# Minibinder variants against an Imm33 domain protein

The target is an immunity protein Imm33 domain-containing protein from Bacteroidota.

Target sequence: MKKYLITDFEDLLDTGKTCMVTDKITVEGMKVGFMYREMPDDENDSGWRFMSGTEDENYMADPENTLVCDINVVANYDKAIIPMIKKPIGSEWERAEGQDYFRRLRD

Starting binder sequence: MTVQEQIDLLLRQINDVIADIGELAPKPGDLNKPKAVLAQLKREIAAANYEEKKVLVEELKVFLMNLRFFRKVLQYARRKRDAANN

Predicted starting complex, target first:
């Protein structure tokens, strides 16, 4: 049974929207290294997808290594994503090495 | 759009992403698990009634999200390699 690192969440964001995140963040405690926003699948989906940047092919081939959750869950793991949530659909962002801010990746 | 039309669209989108992953993945075996999951979902769809199909629509959406994420990881890795070589 998978053990998530945080079980009591603070209300850091109140969007009511979901995202997808890898267990590198929610289970292993890594910070978000890469995030992107794609077209939402439904009204509840923000389109945000979060990863540490260390995920490889074998890790991603297993759907058990990802989680659909409220964006607030990811904010509790990594507060640096909070100012990013309103960035446009289609945008991609990489964490500046060792920093708490992200740089937009060129198409 | 009917539940079945949603399923048909999602399956088309899933197949398209699997094809993209096949072109990006360095090893033939990287597609084994996604293809097995898809095959199982197709068997469940074939046996499903209307209410079960509504649940399967949500499962297909999550699977598609996961496959897009897998594709993105491969694209990101290629971008990093290309940047290092230039």
């Amino acid at each position: 049974m998978k053990k998530y690192l945080i079980t009591d969440f603070e209300d850091l964001l109140d969007t009511g929207k979901t995202c997808m995140v890898t267990d590198k963040i929610t289970v292993e405690g890594m910070k978000v290294g890469f995030m992107y926003r794609e077209m939402p699948d439904d009204e509840n989906d923000s389109g945000w997808r979060f990863m540490s940047g260390t995920e490889d092919e074998n890790y991603m081939a297993d759907p058990e290594n990802t989680l659909v959750c409220d964006i607030n869950v990811v904010a509790n793991y990594d507060k640096a994503i909070i100012p990013m949530i309103k960035k446009p659909i289609g945008s991609e962002w990489e964490r500046a090495e060792g920093q708490d801010y992200f740089r937009r990746l060129r198409d | 759009m009917t539940v079945q039309e949603q399923i048909d669209l999602l399956l088309r989108q899933i197949n398209d992403v699997i094809a993209d992953i096949g072109e990006l993945a360095p090893k033939p075996g990287d597609l084994n698990k996604p293809k097995a999951v898809l095959a199982q979902l197709k068997r469940e769809i074939a046996a499903a009634n209307y209410e079960e199909k509504k649940v399967l629509v949500e499962e297909l959406k999550v699977f598609l999200m996961n496959l897009r994420f897998f594709r993105k990881v491969l694209q990101y890795a290629r971008r990093k390699r290309d940047a290092a070589n230039n």

All structures and effects on binding described here are computed predictions, not measurements.

## 1. L74Y

How does L74Y, in the binder's third helix, compare with the starting design?

It ranks lower, so L74 stays. Tyrosine lies against target E57 just as leucine does, but nearby contacts shift. Binder V73 and Y76 leave target M51 for other residues, and binder K33 loses its packing with target D62. The larger ring may nudge the helix into a less favorable position.

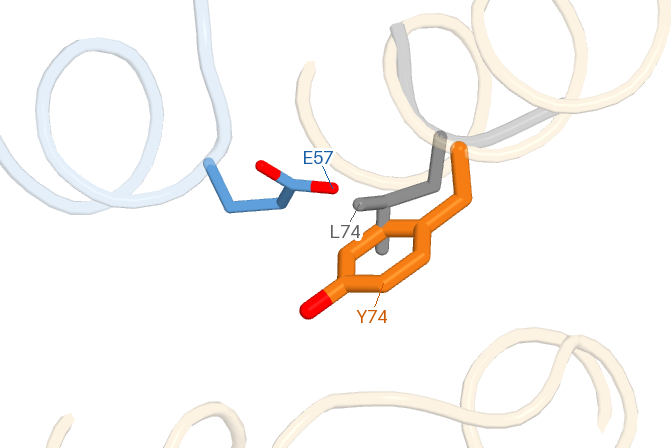
L74Y beside target E57, with the old side chain in gray, the new one in orange and the target in blue. Dashes in these pictures mark polar contacts in a single prediction; only those that persist from model to model count as bonds in the text.

## 2. P26Q

What does P26Q do in the loop before the binder's second helix?

It gives a better predicted binder, which becomes the best design so far. Proline only rests against target E57, whereas Q26 and its neighbor K27 both make backbone hydrogen bonds to it, and binder D30 also comes into contact. Proline lacks a backbone NH and restricts the chain, so removing it plausibly lets the loop offer donors to the glutamate.

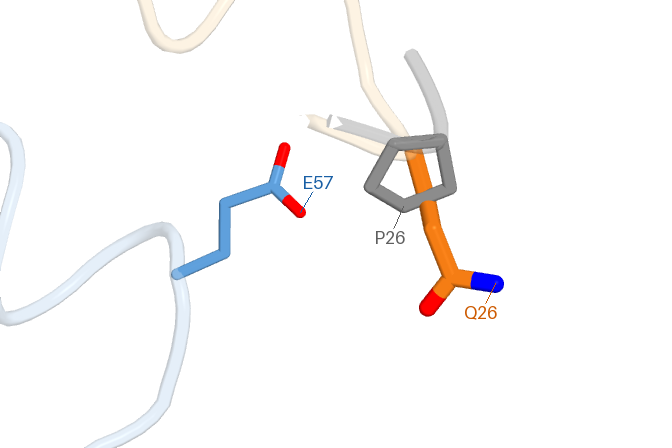
P26Q shown with target E57.

## 3. Q26S

Does Q26S, a shorter polar side chain at the same loop position, change the ranking?

The design ranks about the same, and Q26 is kept. Serine preserves the backbone hydrogen bond to target E57 and adds one from its side chain. Meanwhile, binder K27 loses its bond to E57, and binder V73 parts from target E55. These gains and losses may roughly cancel.

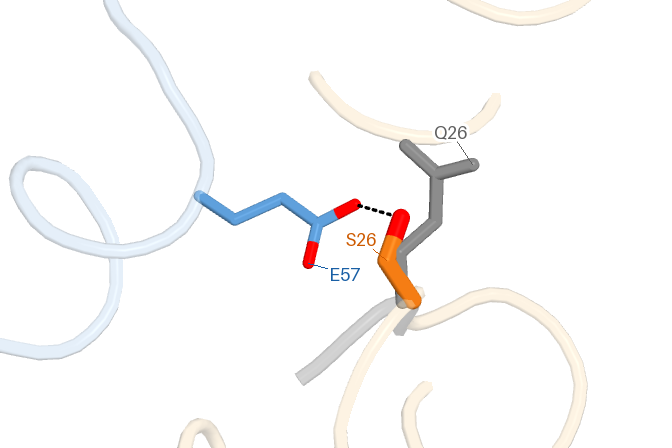
Q26S next to target E57.

## 4. K33H+R79K

What follows from K33H+R79K, in the binder's second and third helices?

This is a far poorer predicted binder, and neither mutation is kept. K33 forms a salt bridge with target D62, while histidine only grazes target A61 and P63. R79 pairs with target E92, which the shorter lysine scarcely reaches. Losing both charge pairs probably explains the drop, though their shares cannot be separated.

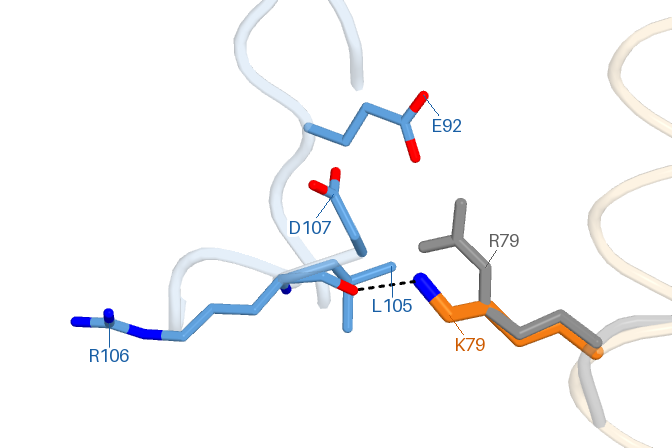
R79K with target E92, L105, R106 and D107.

## 5. K72L

How does the third helix respond to K72L?

The design ranks far lower, so K72 remains. Lysine does double duty, lying against the rings of target F34 and Y36 while its charged tip pairs with target E92. Leucine keeps the aromatic contacts and reaches target R49, but cannot form the salt bridge. That loss is the likely cause, along with thinner packing at binder M65, N66 and F69.

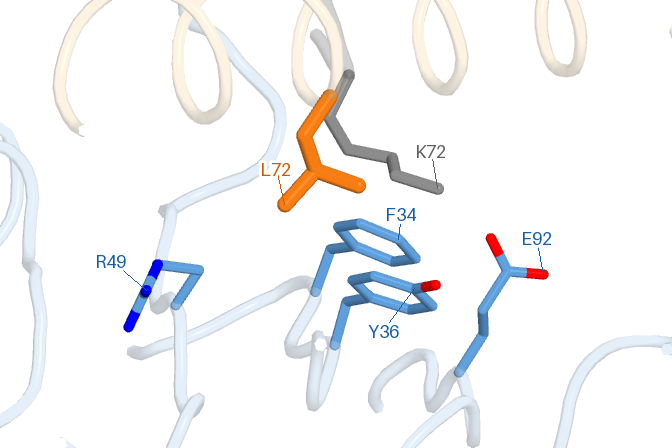
K72L among target F34, Y36, R49 and E92.

## 6. Q26N+Y76F

Where does Q26N+Y76F, altering the loop and the third helix, place the binder?

It ranks lower than the best design so far and is set aside. N26 bonds to target E57 much as serine does. F76 still touches target F34 and picks up L105, but loses target M51 and, lacking a hydroxyl, the hydrogen bond to target E94. Since Q26S is about neutral, Y76F is the likelier cause, although it is not tested alone.

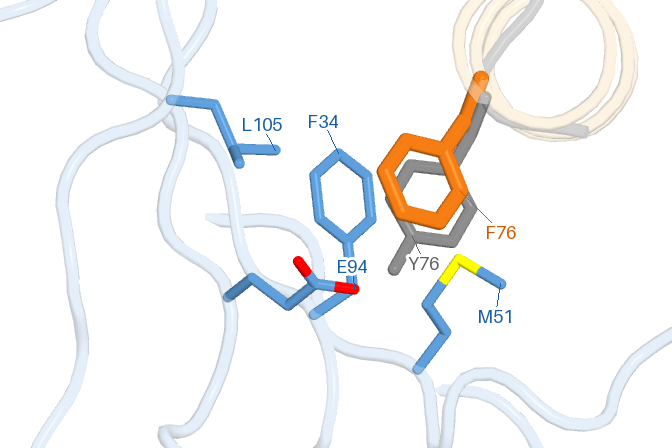
Y76F with target F34, M51, E94 and L105.

## 7. R68K

What happens when R68K exchanges one positive side chain for another in the third helix?

The result is a poorer predicted binder, and R68 stays. Either residue forms a salt bridge with target D41, and the only contact lost is between binder M65 and target R49. Arginine's broader charged group may suit the carboxylate better, but the contacts do not clearly explain the difference.

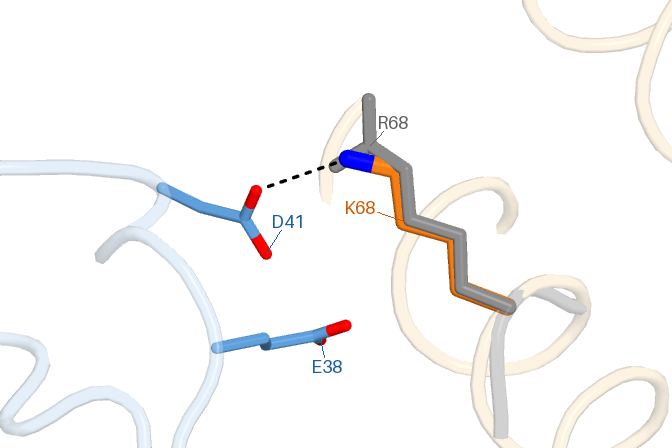
R68K near target E38 and D41.

## 8. V73K

How does V73K, which adds a positive charge to the third helix, fare?

It ranks far lower, leaving V73 in place. Lysine retains valine's contacts with target M51, E55 and M60 and adds a hydrogen bond to the E55 backbone. Elsewhere, some contacts form and others break, including binder K27's bond to target E57. Fitting a long, charged side chain beside the methionines may cost more than the new bond returns.

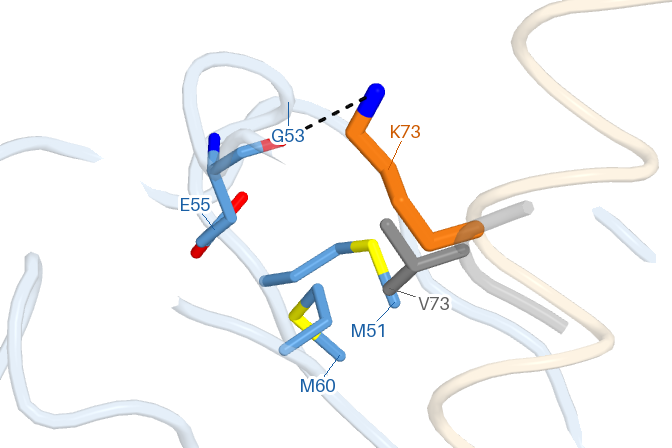
V73K with target M51, G53, E55 and M60.

## 9. K33R+Y76S

What is the effect of K33R+Y76S, which enlarges one binder side chain and shrinks another?

The pair makes a much poorer predicted binder and is dropped. Although still positive, R33 loses the salt bridge to target D62 and merely brushes A61. Serine has no stable contact where tyrosine meets target F34, M51 and E94. The binder loop's backbone bonds to target E57 also disappear, so the damage seems spread across the interface.

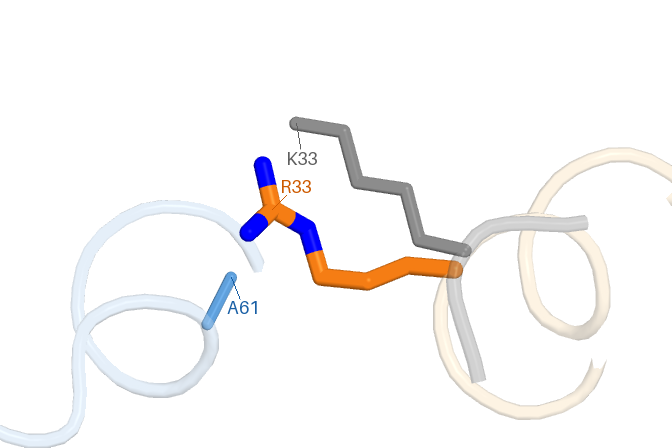
K33R near target A61, with the old binder laid onto the new pose.

## 10. N66V

How does N66V, a polar-to-hydrophobic mutation in the third helix, rank?

It ranks lower and is not carried forward. Asparagine touches target M20 and P63 and hydrogen bonds to target T66. Valine keeps only the P63 contact, suggesting that a short, branched side chain lacks the reach or the polar group this site favors.

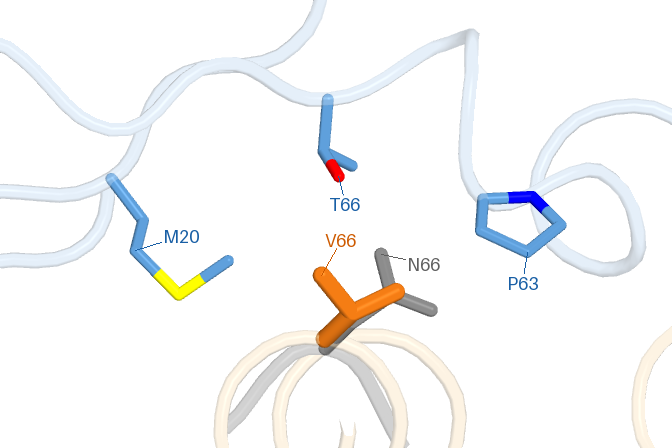
Binder N66V with target M20, P63 and T66.

## 11. K33V

What does K33V do on its own in the second helix?

It yields a poorer predicted binder, so K33 is retained. Valine settles against target A61, giving up both the packing and the salt bridge with target D62. With no second mutation involved, this is the clearest sign that the lysine's charge pair contributes.

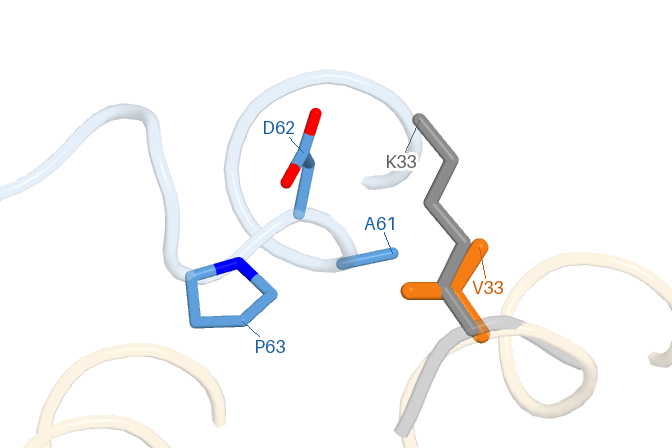
K33V beside target A61, D62 and P63.

## 12. D30H+F70L

How does D30H+F70L, in the second and third helices, compare with the best design so far?

It ranks far lower, and both mutations are discarded. H30 removes a negative charge near target E57 but loses contact with target N58. L70 keeps target E57 and M60 but falls short of A61, which phenylalanine reaches. The binder loop also loses its backbone bonds to E57. Any relief of repulsion appears outweighed, and either mutation could be responsible.

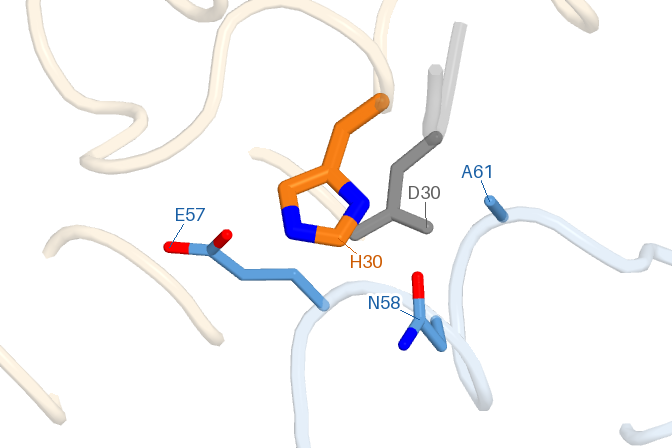
D30H with target E57, N58 and A61.

## 13. F69A+Y76R

What comes of F69A+Y76R, which replaces two aromatic residues in the third helix?

The design ranks higher and becomes the best design so far. R76 stays against target F34 and replaces tyrosine's hydrogen bond to target E94 with a salt bridge, while binder K80 loses its own bridge to E94. Binder K61 gains a salt bridge with target D42.

A69 touches only target M20, whereas phenylalanine covers a broad patch that includes target Y36, R49, M51 and M60. The new charge pairs may outweigh that lost packing, or the ring may be crowding the site. Neither mutation is tested alone, so the credit belongs to the pair.

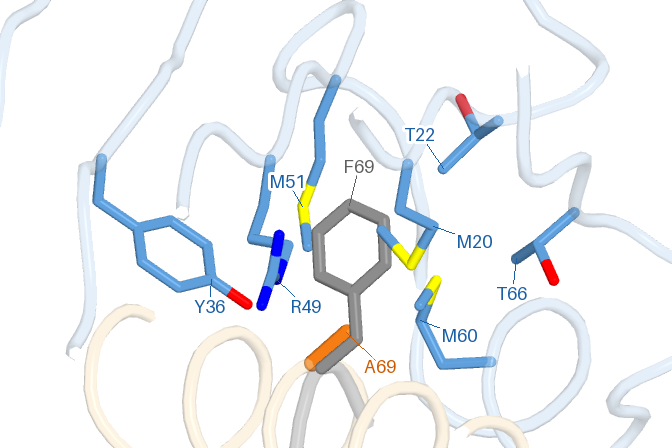
F69A with target M20, T22, Y36, R49, M51, M60 and T66.

## 14. K72R

With those mutations in place, what does K72R do?

Predicted binding is about unchanged, and K72 stays. Arginine keeps the contacts with target F34 and Y36 and the salt bridge to target E92, losing only some packing against the latter. Together with K72L, this suggests that the position needs a long, positive side chain and accepts either kind.

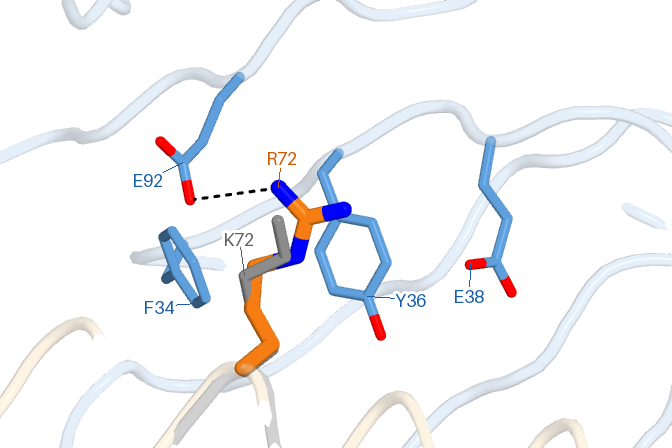
K72R among target F34, Y36, E38 and E92.

## 15. F70Y

Does the hydroxyl that F70Y adds to the third helix matter?

The design ranks lower, so F70 is kept. Both rings sit against target E57, M60 and A61, and only binder Q26's packing with E57 is lost. The hydroxyl may be awkward to bury here, but the contacts leave the reason open.

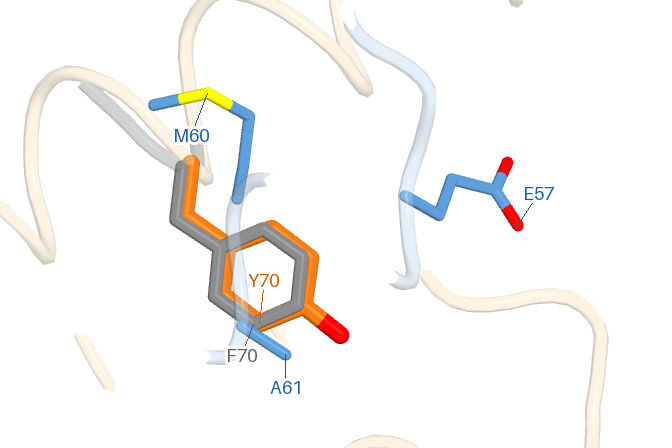
F70Y against target E57, M60 and A61.

## 16. M65R+R79K

How does M65R+R79K, with both mutations in the third helix, fare?

It ranks about level with the best design so far and is not adopted. R65 trades methionine's hydrophobic contacts with target M20 and V68 for salt bridges to target D41, D42 and D45, but sits near the positive target R49. K79 loses the bridge to target E92. A gain at one position may offset a loss at the other, or both effects may be small.

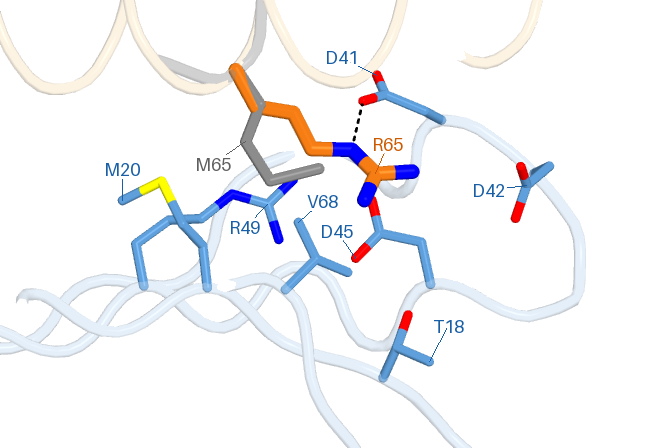
M65R with target T18, M20, D41, D42, D45, R49 and V68.

## 17. N66Y

What happens when N66Y places an aromatic ring in the third helix?

A better predicted binder results, and it takes over as the best design so far. Tyrosine gives up asparagine's hydrogen bond to target T66 but bonds to the backbone of target M60 and A61, while lying along M60, D62 and P63. Binder K27 also regains its backbone bond to target E57. A broad ring with a polar tip seems to suit this stretch, which offers both packing surface and accessible backbone.

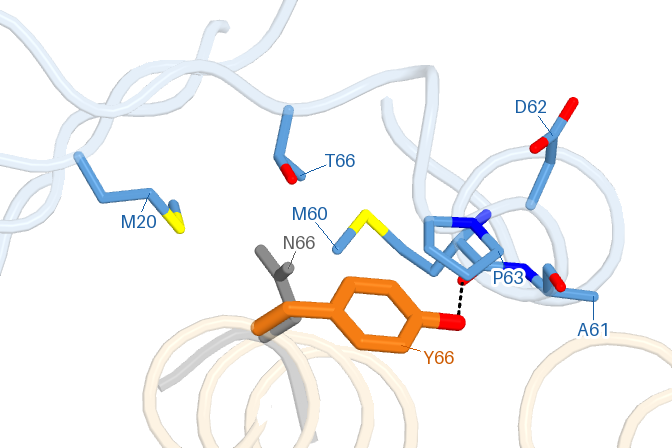
Binder N66Y with target M20, M60, A61, D62, P63 and T66.

## 18. K33H+Y66V

Where does K33H+Y66V, changing two binder residues that face target D62, rank?

It ranks lower, so K33 and Y66 remain. Histidine holds target D62 through a hydrogen bond in place of the salt bridge. Valine touches target P63 and T66 but cannot bond to the backbone of M60 and A61. Both mutations may contribute, in line with the separate results for K33V and N66V.

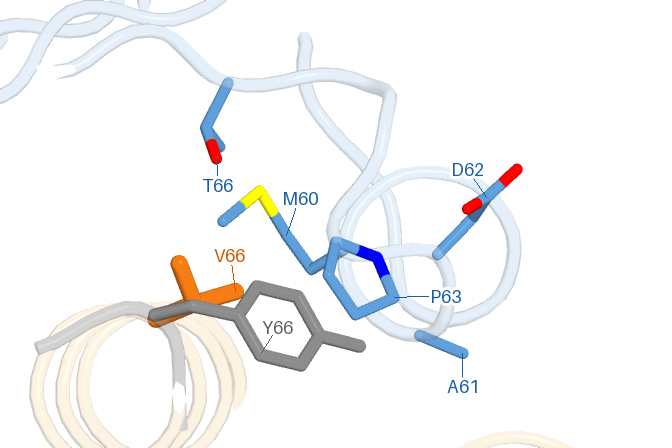
Binder Y66V with target M60, A61, D62, P63 and T66.

## The final design and what the predictions favor

The best design overall is design 17, which carries P26Q+N66Y+F69A+Y76R. It is a far better predicted binder than the start, and its interface is modelled with confidence.

Final binder sequence: MTVQEQIDLLLRQINDVIADIGELAQKPGDLNKPKAVLAQLKREIAAANYEEKKVLVEELKVFLMYLRAFRKVLQRARRKRDAANN

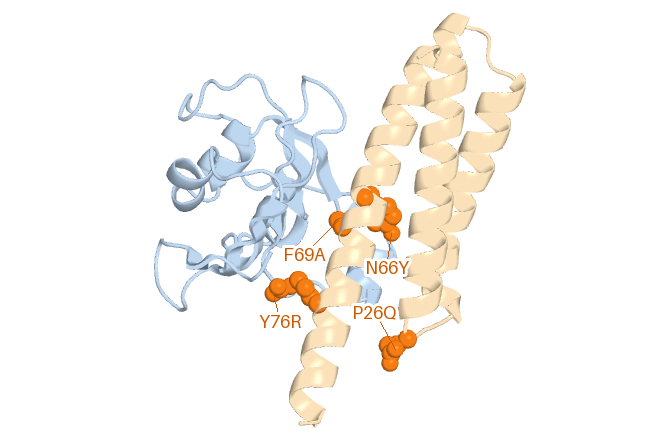
The final complex, with the target in pale blue, the binder in pale orange and the side chains that differ from the start as orange spheres.

The predictions favor positive side chains placed to meet this target's acidic residues: binder K33 with target D62, R68 with target D41, and lysine or arginine at 72 with target E92. Binder R76, paired with target E94, is favored together with a small alanine at 69.

Around target M60, they favor a tyrosine at binder position 66 that reaches the target backbone, phenylalanine at 70 and a compact, nonpolar valine at 73. Near target E57, they favor leucine at 74, and glutamine or serine over proline at 26, where the binder's loop can make backbone hydrogen bonds.

The changes to avoid are removing the charge at binder position 33 or 72, adding one at 73, and placing valine at 66 or tyrosine at 70 or 74. Designs in which position 76 loses its polar link to target E94 also rank lower, though each carries a second mutation. Keeping a charge is not always enough, since lysine at 68 still pairs with target D41 yet gives a poorer predicted binder than arginine.